# A helical minibinder against TilS

The binder covers a largely nonpolar surface on the tRNA lysidine(34) synthetase TilS from an unclassified Chromobacterium. This surface combines a short alanine-rich helix, two tryptophans on strands, and several proline-containing loops. All structures and binding effects described here come from model predictions, so experiments might show something different.

Target sequence, possibly a single domain of the enzyme: PAAVPLAALDPTAECLVEEWGGVLSWEWRPRGLPAALLAQGLLLCPRQGGERLASAVGRKPVKNFLQEAGIAPPLRERWPLLCDAGGRLLALPGVAVDADLAAGPGWWPCWRPLPASSG

Starting binder, 67 residues: SRLEELKERMRELMEELEPYLDKYPAVKAEVEIMKKMYAGNITEAQAKLAVASLKNMLEWIEEEEAQ

Here is the predicted structure of the unmutated complex.
């Protein structure tokens, strides 16, 4: 699907993202995204290939994060990227937050894919 | 107004967090940003986000202090 702006974020509520077939929600964690990043406005973006995210031991391909998290192969190609308004990758919802951005407690995005629907 | 109520809640929470900021640098950095948000023009959505964040920071600190 195409990149989708996330309207007026309320991290205390679930957000149905129909274009992506899933529900975005948030948890507060000891290492999460600072509120300032959420306040700027966020996008869910498709993978283009070659994206990388910071881990504790260096930057790793998004593909590696998804594999290590046990994301089923059909879901990996369509897993959303959480990005800022300029397209900077911030997190893989449900999987990981960029380690360089998560210096302290903050918001951790969760993703729940909905079952496929015939409509 | 709802925005004014949320901003008052922000102020109260920031006041409650103030004694802990020197011990928790990441929280201090966030609170400094939220003080700037408070002083400026913010939307109701931004105020709700700030209140939720401040509440969670205070709860997390209280648990850390209790250990």
């Amino acid at each position: 699907p195409a990149a989708v702006p996330l309207a007026a974020l309320d991290p205390t509520a679930e957000c149905l993202v129909e274009e992506w077939g899933g529900v975005l929600s948030w948890e507060w964690r000891p290492r999460g995204l600072p509120a300032a990043l959420l306040a700027q406005g966020l996008l869910l973006c498709p993978r283009q290939g070659g994206e990388r995210l910071a881990s504790a031991v260096g930057r790793k391909p998004v593909k590696n994060f998804l594999q290590e998290a046990g994301i089923a192969p059909p879901l990996r190609e369509r897993w959303p990227l959480l990005c800022d308004a300029g397209g900077r990758l911030l997190a893989l919802p449900g999987v990981a937050v960029d380690a360089d951005l998560a210096a302290g407690p903050g918001w951790w995005p969760c993703w729940r894919p909905l079952p496929a629907s015939s409509g | 107004s709802r925005l004014e109520e949320l901003k008052e809640r922000m102020r109260e929470l920031m006041e409650e967090l103030e004694p802990y900021l020197d011990k928790y640098p990441a929280v201090k950095a966030e609170v400094e940003i939220m003080k700037k948000m408070y002083a400026g023009n913010i939307t109701e959505a931004q105020a709700k986000l700030a209140v939720a964040s401040l509440k969670n920071m205070l709860e997390w600190i209280e648990e850390e202090e209790a250990q």

The starting design meets the target with its second and third helices. On helix 2, E30 rests against target P34 and hydrogen-bonds to the backbone of target A35, where the short helix begins, while I33 touches target A36. On helix 3, L49 sits among target P11, A35, L38, A39 and W107. Further along, binder A52, S53, N56 and M57 cover the target tryptophans W28 and W107, and binder W60 lies against target P105.

Every replacement is in the binder. Each mutant is made from, and compared with, the working design, meaning the best design up to that point.

## The short target helix and the two tryptophans

E30W/L49Y is predicted to bind far more weakly than the starting design. The mutant has no reliable modelled pose, so its contacts are unknown. Tryptophan cannot accept a backbone hydrogen bond as glutamate can, and tyrosine may be too bulky for the leucine site, but the two effects cannot be separated.

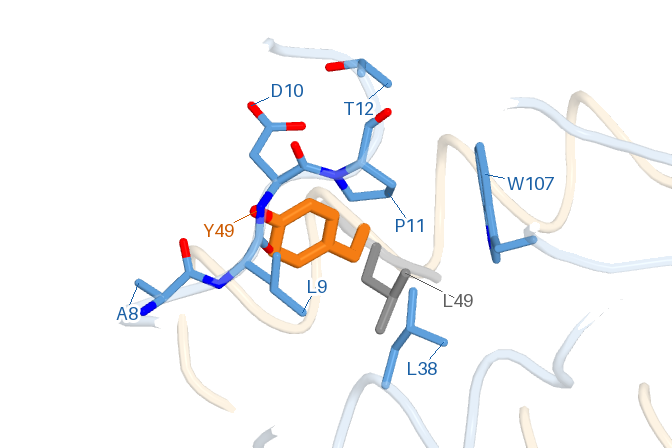
L49Y is overlaid on the earlier pose, with the old side chain in gray, the new one in orange, and target residues including P11, L38 and W107 in blue. In every panel, a dashed line is a polar contact in that particular model; some don't hold up in repeat predictions, and the text doesn't count them.

With I33L/N56Q, predicted binding is about the same, and the starting design stays in place. L33 touches target A36 just as isoleucine does. The longer Q56 keeps target W28 and also reaches W107, while binder L49 loses contact with target A35 and W107. These conservative replacements seem to redistribute the packing without improving it.

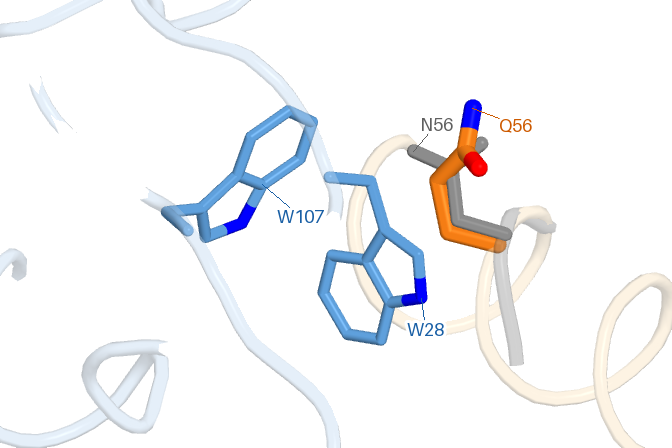
N56Q is shown beside target W28 and W107.

E30Q/S53E is predicted to bind much more weakly, and neither new side chain can be placed with confidence. The original S53 lies against target W28 and hydrogen-bonds to target W107. A larger, charged glutamate may fit poorly between these rings, although the loss of charge at binder position 30 could also contribute.

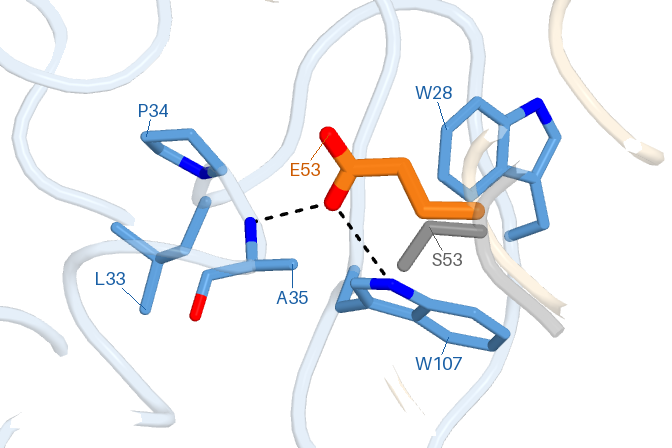
S53E is shown with target W28, W107 and L33 to A35.

For E30K/Q46K, the prediction is again far weaker binding, with no dependable pose. Lysine cannot accept the hydrogen bond that E30 makes with the target A35 backbone, and a positive charge is generally unfavorable at a helix's amino end. Q46, on helix 3, only grazes target A39 in the starting design, and the part played by its replacement is unknown.

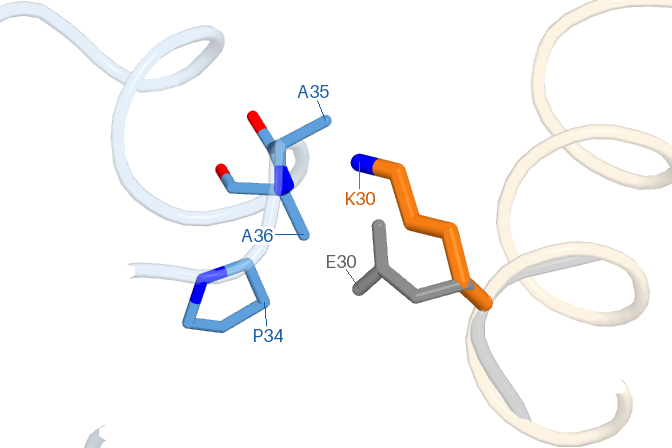
E30K is overlaid on the earlier pose near target P34, A35 and A36.

E30F/L49F is also predicted to bind far more weakly, and how it would sit on the target is unclear. Phenylalanine keeps position 49 hydrophobic, but its rigid ring may not fit where leucine nestles against target P11 and L38. At position 30, it removes the group that bonds to the target backbone. Either change could account for the loss.

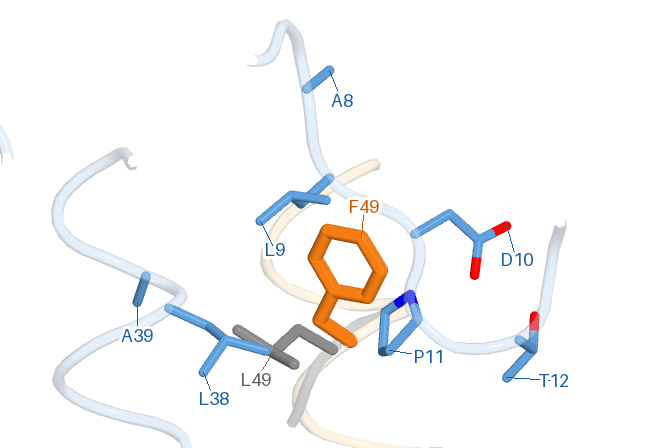
L49F is overlaid on the earlier pose among target A8 to T12, L38 and A39.

The mutant E30D/M34E is predicted to bind more weakly, though the drop is less severe. The shorter D30 still touches target P34 but lacks the hydrogen bond to A35. On helix 2, E34 only brushes target A35, as methionine does, and binder V27 gains a contact with target P105. The missing bond may explain the result, and two acids one helical turn apart may also repel each other, so aspartate alone cannot be blamed.

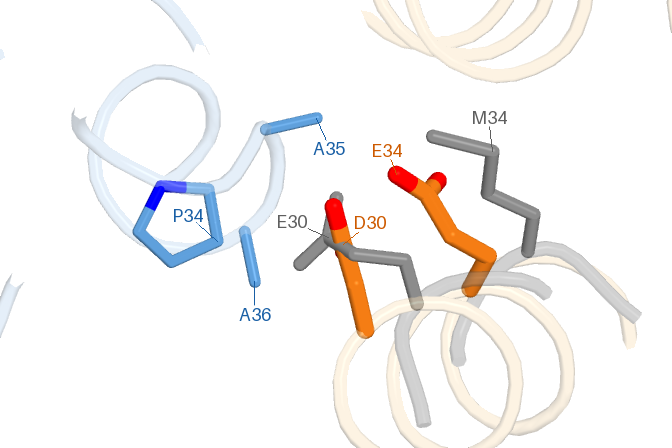
E30D and M34E are shown with target P34, A35 and A36.

## Around target T12, W107 and the A103 loop

V27T/A52V is predicted to bind more tightly and becomes the working design. Where A52 touches only target W107, V52 reaches both T12 and W107. On helix 2, V27 has just a glancing contact with target P105, and T27 has no consistent contact at all. Binder L49 loses target A35 and W107 but keeps P11, L38 and A39. Valine filling a small gap at position 52 is a plausible explanation, though neither replacement is tested alone.

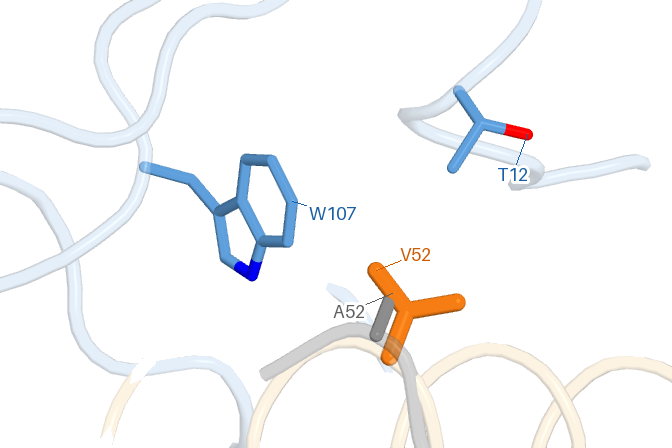
A52V is shown beside target T12 and W107.

Against this new working design, A26D/V52I is predicted to bind much more weakly. A26, on helix 2, touches target A103, and D26 adds target G104. I52 keeps the same partners as valine, and binder L49 regains target A35. The contacts do not explain the loss. Possible causes are the cost of stripping water from aspartate against the loop, or crowding by isoleucine's extra carbon.

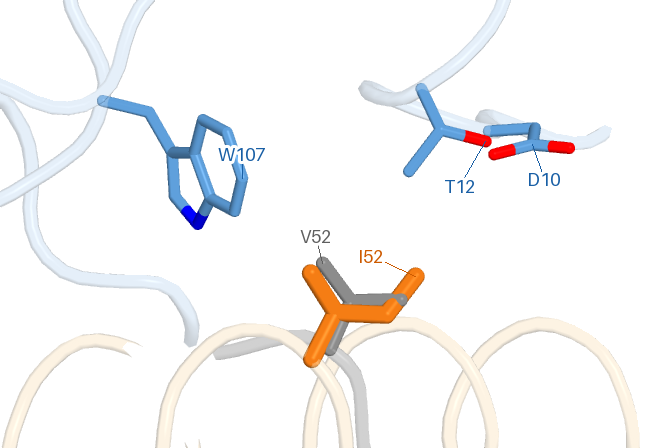
V52I is shown with target D10, T12 and W107.

Far weaker binding is also predicted for A26M/N56V. Both new side chains gain a neighbor: M26 extends from target A103 to G104, and V56 touches target W107 as well as W28. Elsewhere, however, binder I33 and M37 lose their packing against target A36 and A39, respectively. This suggests that the local gains come at the expense of helix 2's fit along the short target helix.

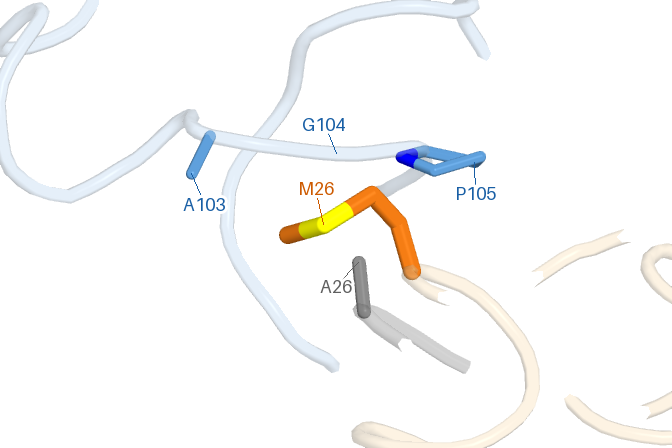
A26M is shown beside target A103, G104 and P105.

## The P11 pocket and the length of the short helix

A26V/L49Q is predicted to bind far more weakly and yields no trustworthy pose. In the working design, L49 occupies a nonpolar pocket formed by target P11, L38 and A39. Glutamine would put an amide there, probably with few hydrogen-bond partners. Valine at position 26 may add a cost, since it favors a helix less than alanine does.

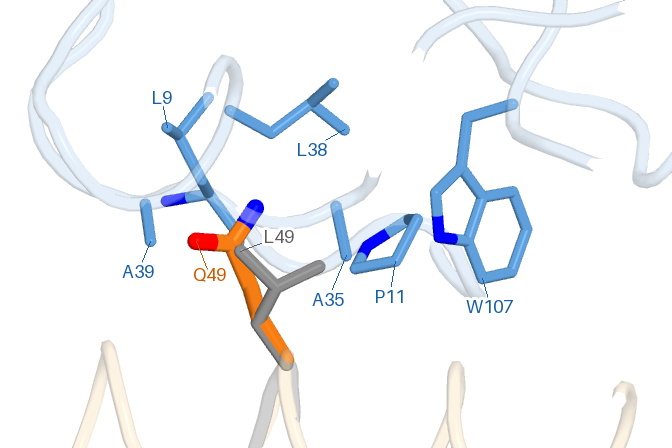
L49Q is overlaid on the earlier pose near target P11, L38, A39 and W107.

With L49S/S53H, binding is predicted to be much weaker, and the new contacts cannot be established. Serine would probably leave much of the leucine pocket empty. Histidine, meanwhile, puts a ring where a small hydroxyl bonds to target W107. Both sites may need a close match in size, but this mutant cannot show which matters more.

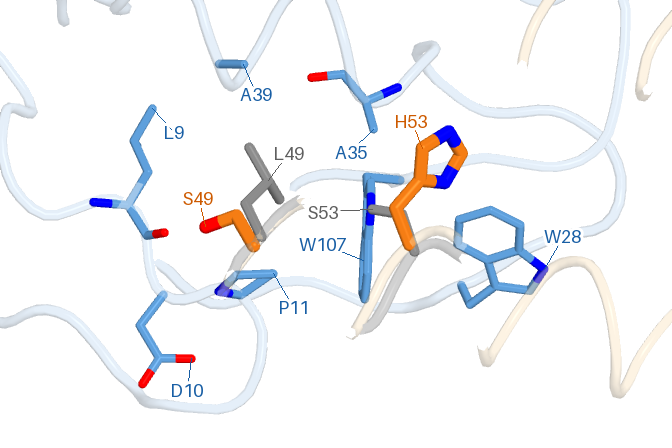
L49S and S53H are overlaid on the earlier pose with target P11, W28, A39 and W107.

A26V/E30S is likewise predicted to bind far more weakly, with its position on the target unresolved. E30 in the working design lies against target P34 and A35 and bonds to the A35 backbone. Serine is uncharged and may be too short to do the same. A26V is now common to two much weaker predictions, so it could share the responsibility.

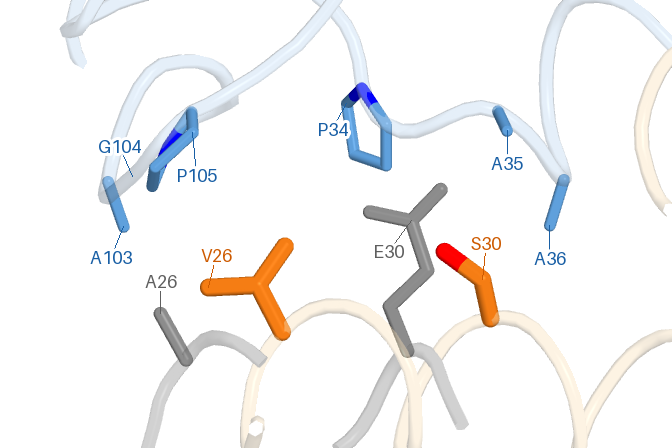
E30S and A26V are shown with target P34 to A36 and A103 to P105.

M37D/Q46E brings a large fall in predicted binding. In the working design, M37 on helix 2 presses against target A39, and Q46 hydrogen-bonds to that residue's backbone. Both interactions disappear, leaving D37 skimming target A36 and E46 skimming A39. The carboxyl end of a helix exposes carbonyl oxygens, to which glutamine can donate a hydrogen bond and charged glutamate cannot. Acids therefore seem poorly suited to this end of the target helix.

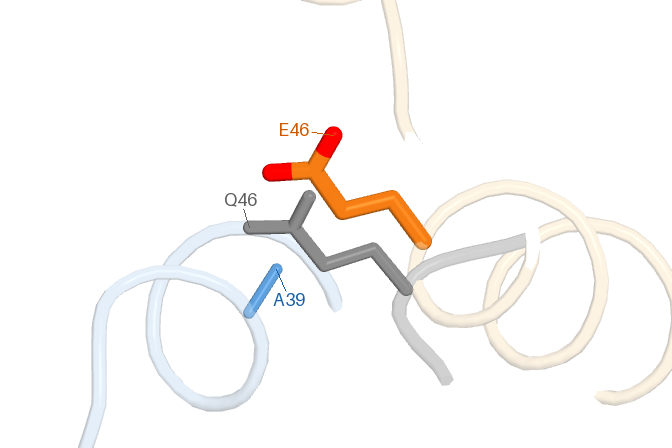
Q46E is shown beside target A39.

## The backbone beside target P34

A26M/E30M leaves predicted binding essentially unchanged and is not carried forward. M30 gives up the packing on target P34 and A35, along with the backbone hydrogen bond, and only brushes target W28. M26 adds target G104 to its A103 contact, and binder M57 gains target P105. The extra loop packing may offset the loss. A hydrogen bond from position 30 is evidently dispensable in this setting, so its absence alone is unlikely to explain the earlier large drops.

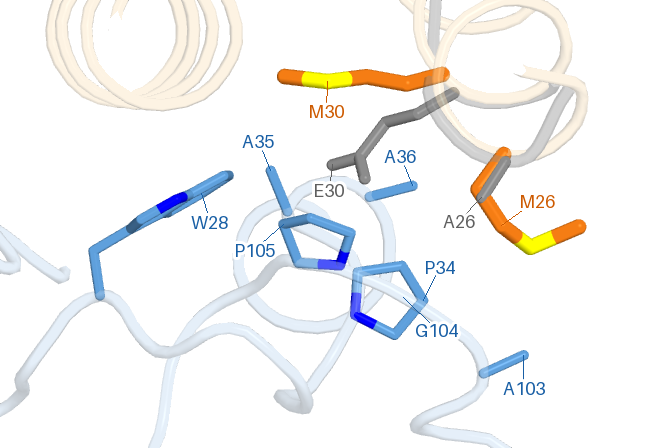
E30M and A26M are shown with target W28, P34 to A36 and A103 to P105.

E30Y/S53L is predicted to bind much more weakly, and no clear binding arrangement emerges. Leucine cannot make the hydrogen bond from S53 to target W107 and needs more room than serine. Tyrosine replaces the carboxylate beside target P34 and A35 with a bulky ring. Disturbing both polar contacts together may be more than the interface can absorb.

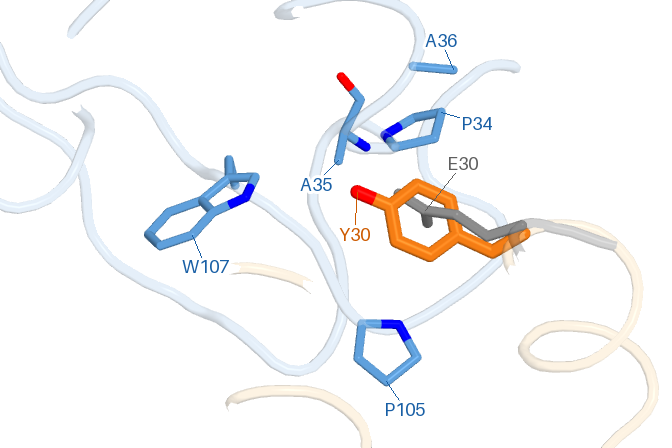
E30Y is overlaid on the earlier pose near target P34 to A36, P105 and W107.

E30D/E59K is predicted to bind more tightly, and both replacements are kept. D30 preserves the packing on target P34 and A35 and now hydrogen-bonds to the backbone of both A35 and A36. Binder M34 gains contact with target A35, and binder S53 with target W28. The short carboxylate appears to cap the exposed amides at the start of the target helix, perhaps letting its neighbors settle closer.

Position 59, on helix 3, makes no lasting target contact as either glutamate or lysine, though an indirect effect of its charge is possible. E30D also appears in the weaker prediction for E30D/M34E, made before V27T/A52V. Its value therefore seems to depend on the surrounding residues, possibly including a nonpolar neighbor at position 34.

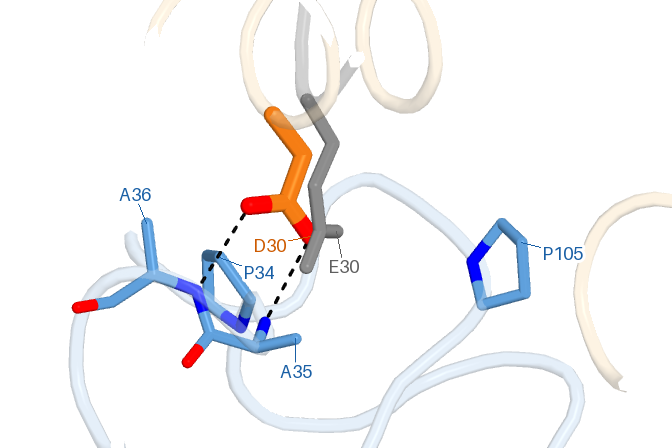
E30D is shown with target P34, A35, A36 and P105.

## The whole interface

The best design overall carries V27T/E30D/A52V/E59K. It is predicted to bind far more tightly than the starting design, and its interface is modelled with confidence.

Final sequence: SRLEELKERMRELMEELEPYLDKYPATKADVEIMKKMYAGNITEAQAKLAVVSLKNMLKWIEEEEAQ

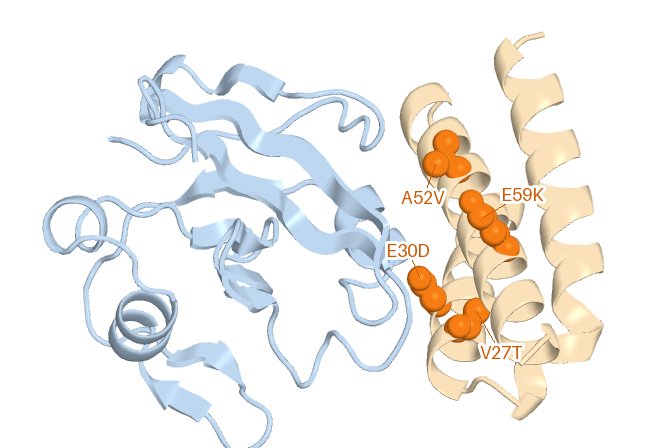
The final complex is shown with the target in pale blue, the binder in pale orange and the side chains that differ from the start as orange spheres.

The predictions favor close nonpolar packing with a few well-placed hydrogen bonds. Along the short target helix, they favor aspartate at binder position 30 facing the backbone of target A35 and A36, and a donor such as glutamine at position 46 facing the backbone of target A39. Between these, hydrophobic side chains at binder positions 33, 34 and 37 cover the target's alanines.

On helix 3, the favored pattern is leucine at 49 in the target P11 pocket, valine at 52 against target T12 and W107, and a small hydrogen-bonding serine at 53. Binder N56 and M57 cover target W28, while binder A26 and W60 meet the target loop at A103 and P105.

Because every mutant pairs two replacements, the warnings are tentative. The predictions argue against aromatic residues at binder position 30, aromatic or polar residues at 49, larger side chains at 53, and acids at 26, 34, 37 or 46. They also suggest judging a new contact by the fit of the whole interface, since a side chain can gain neighbors while predicted binding stays level or falls.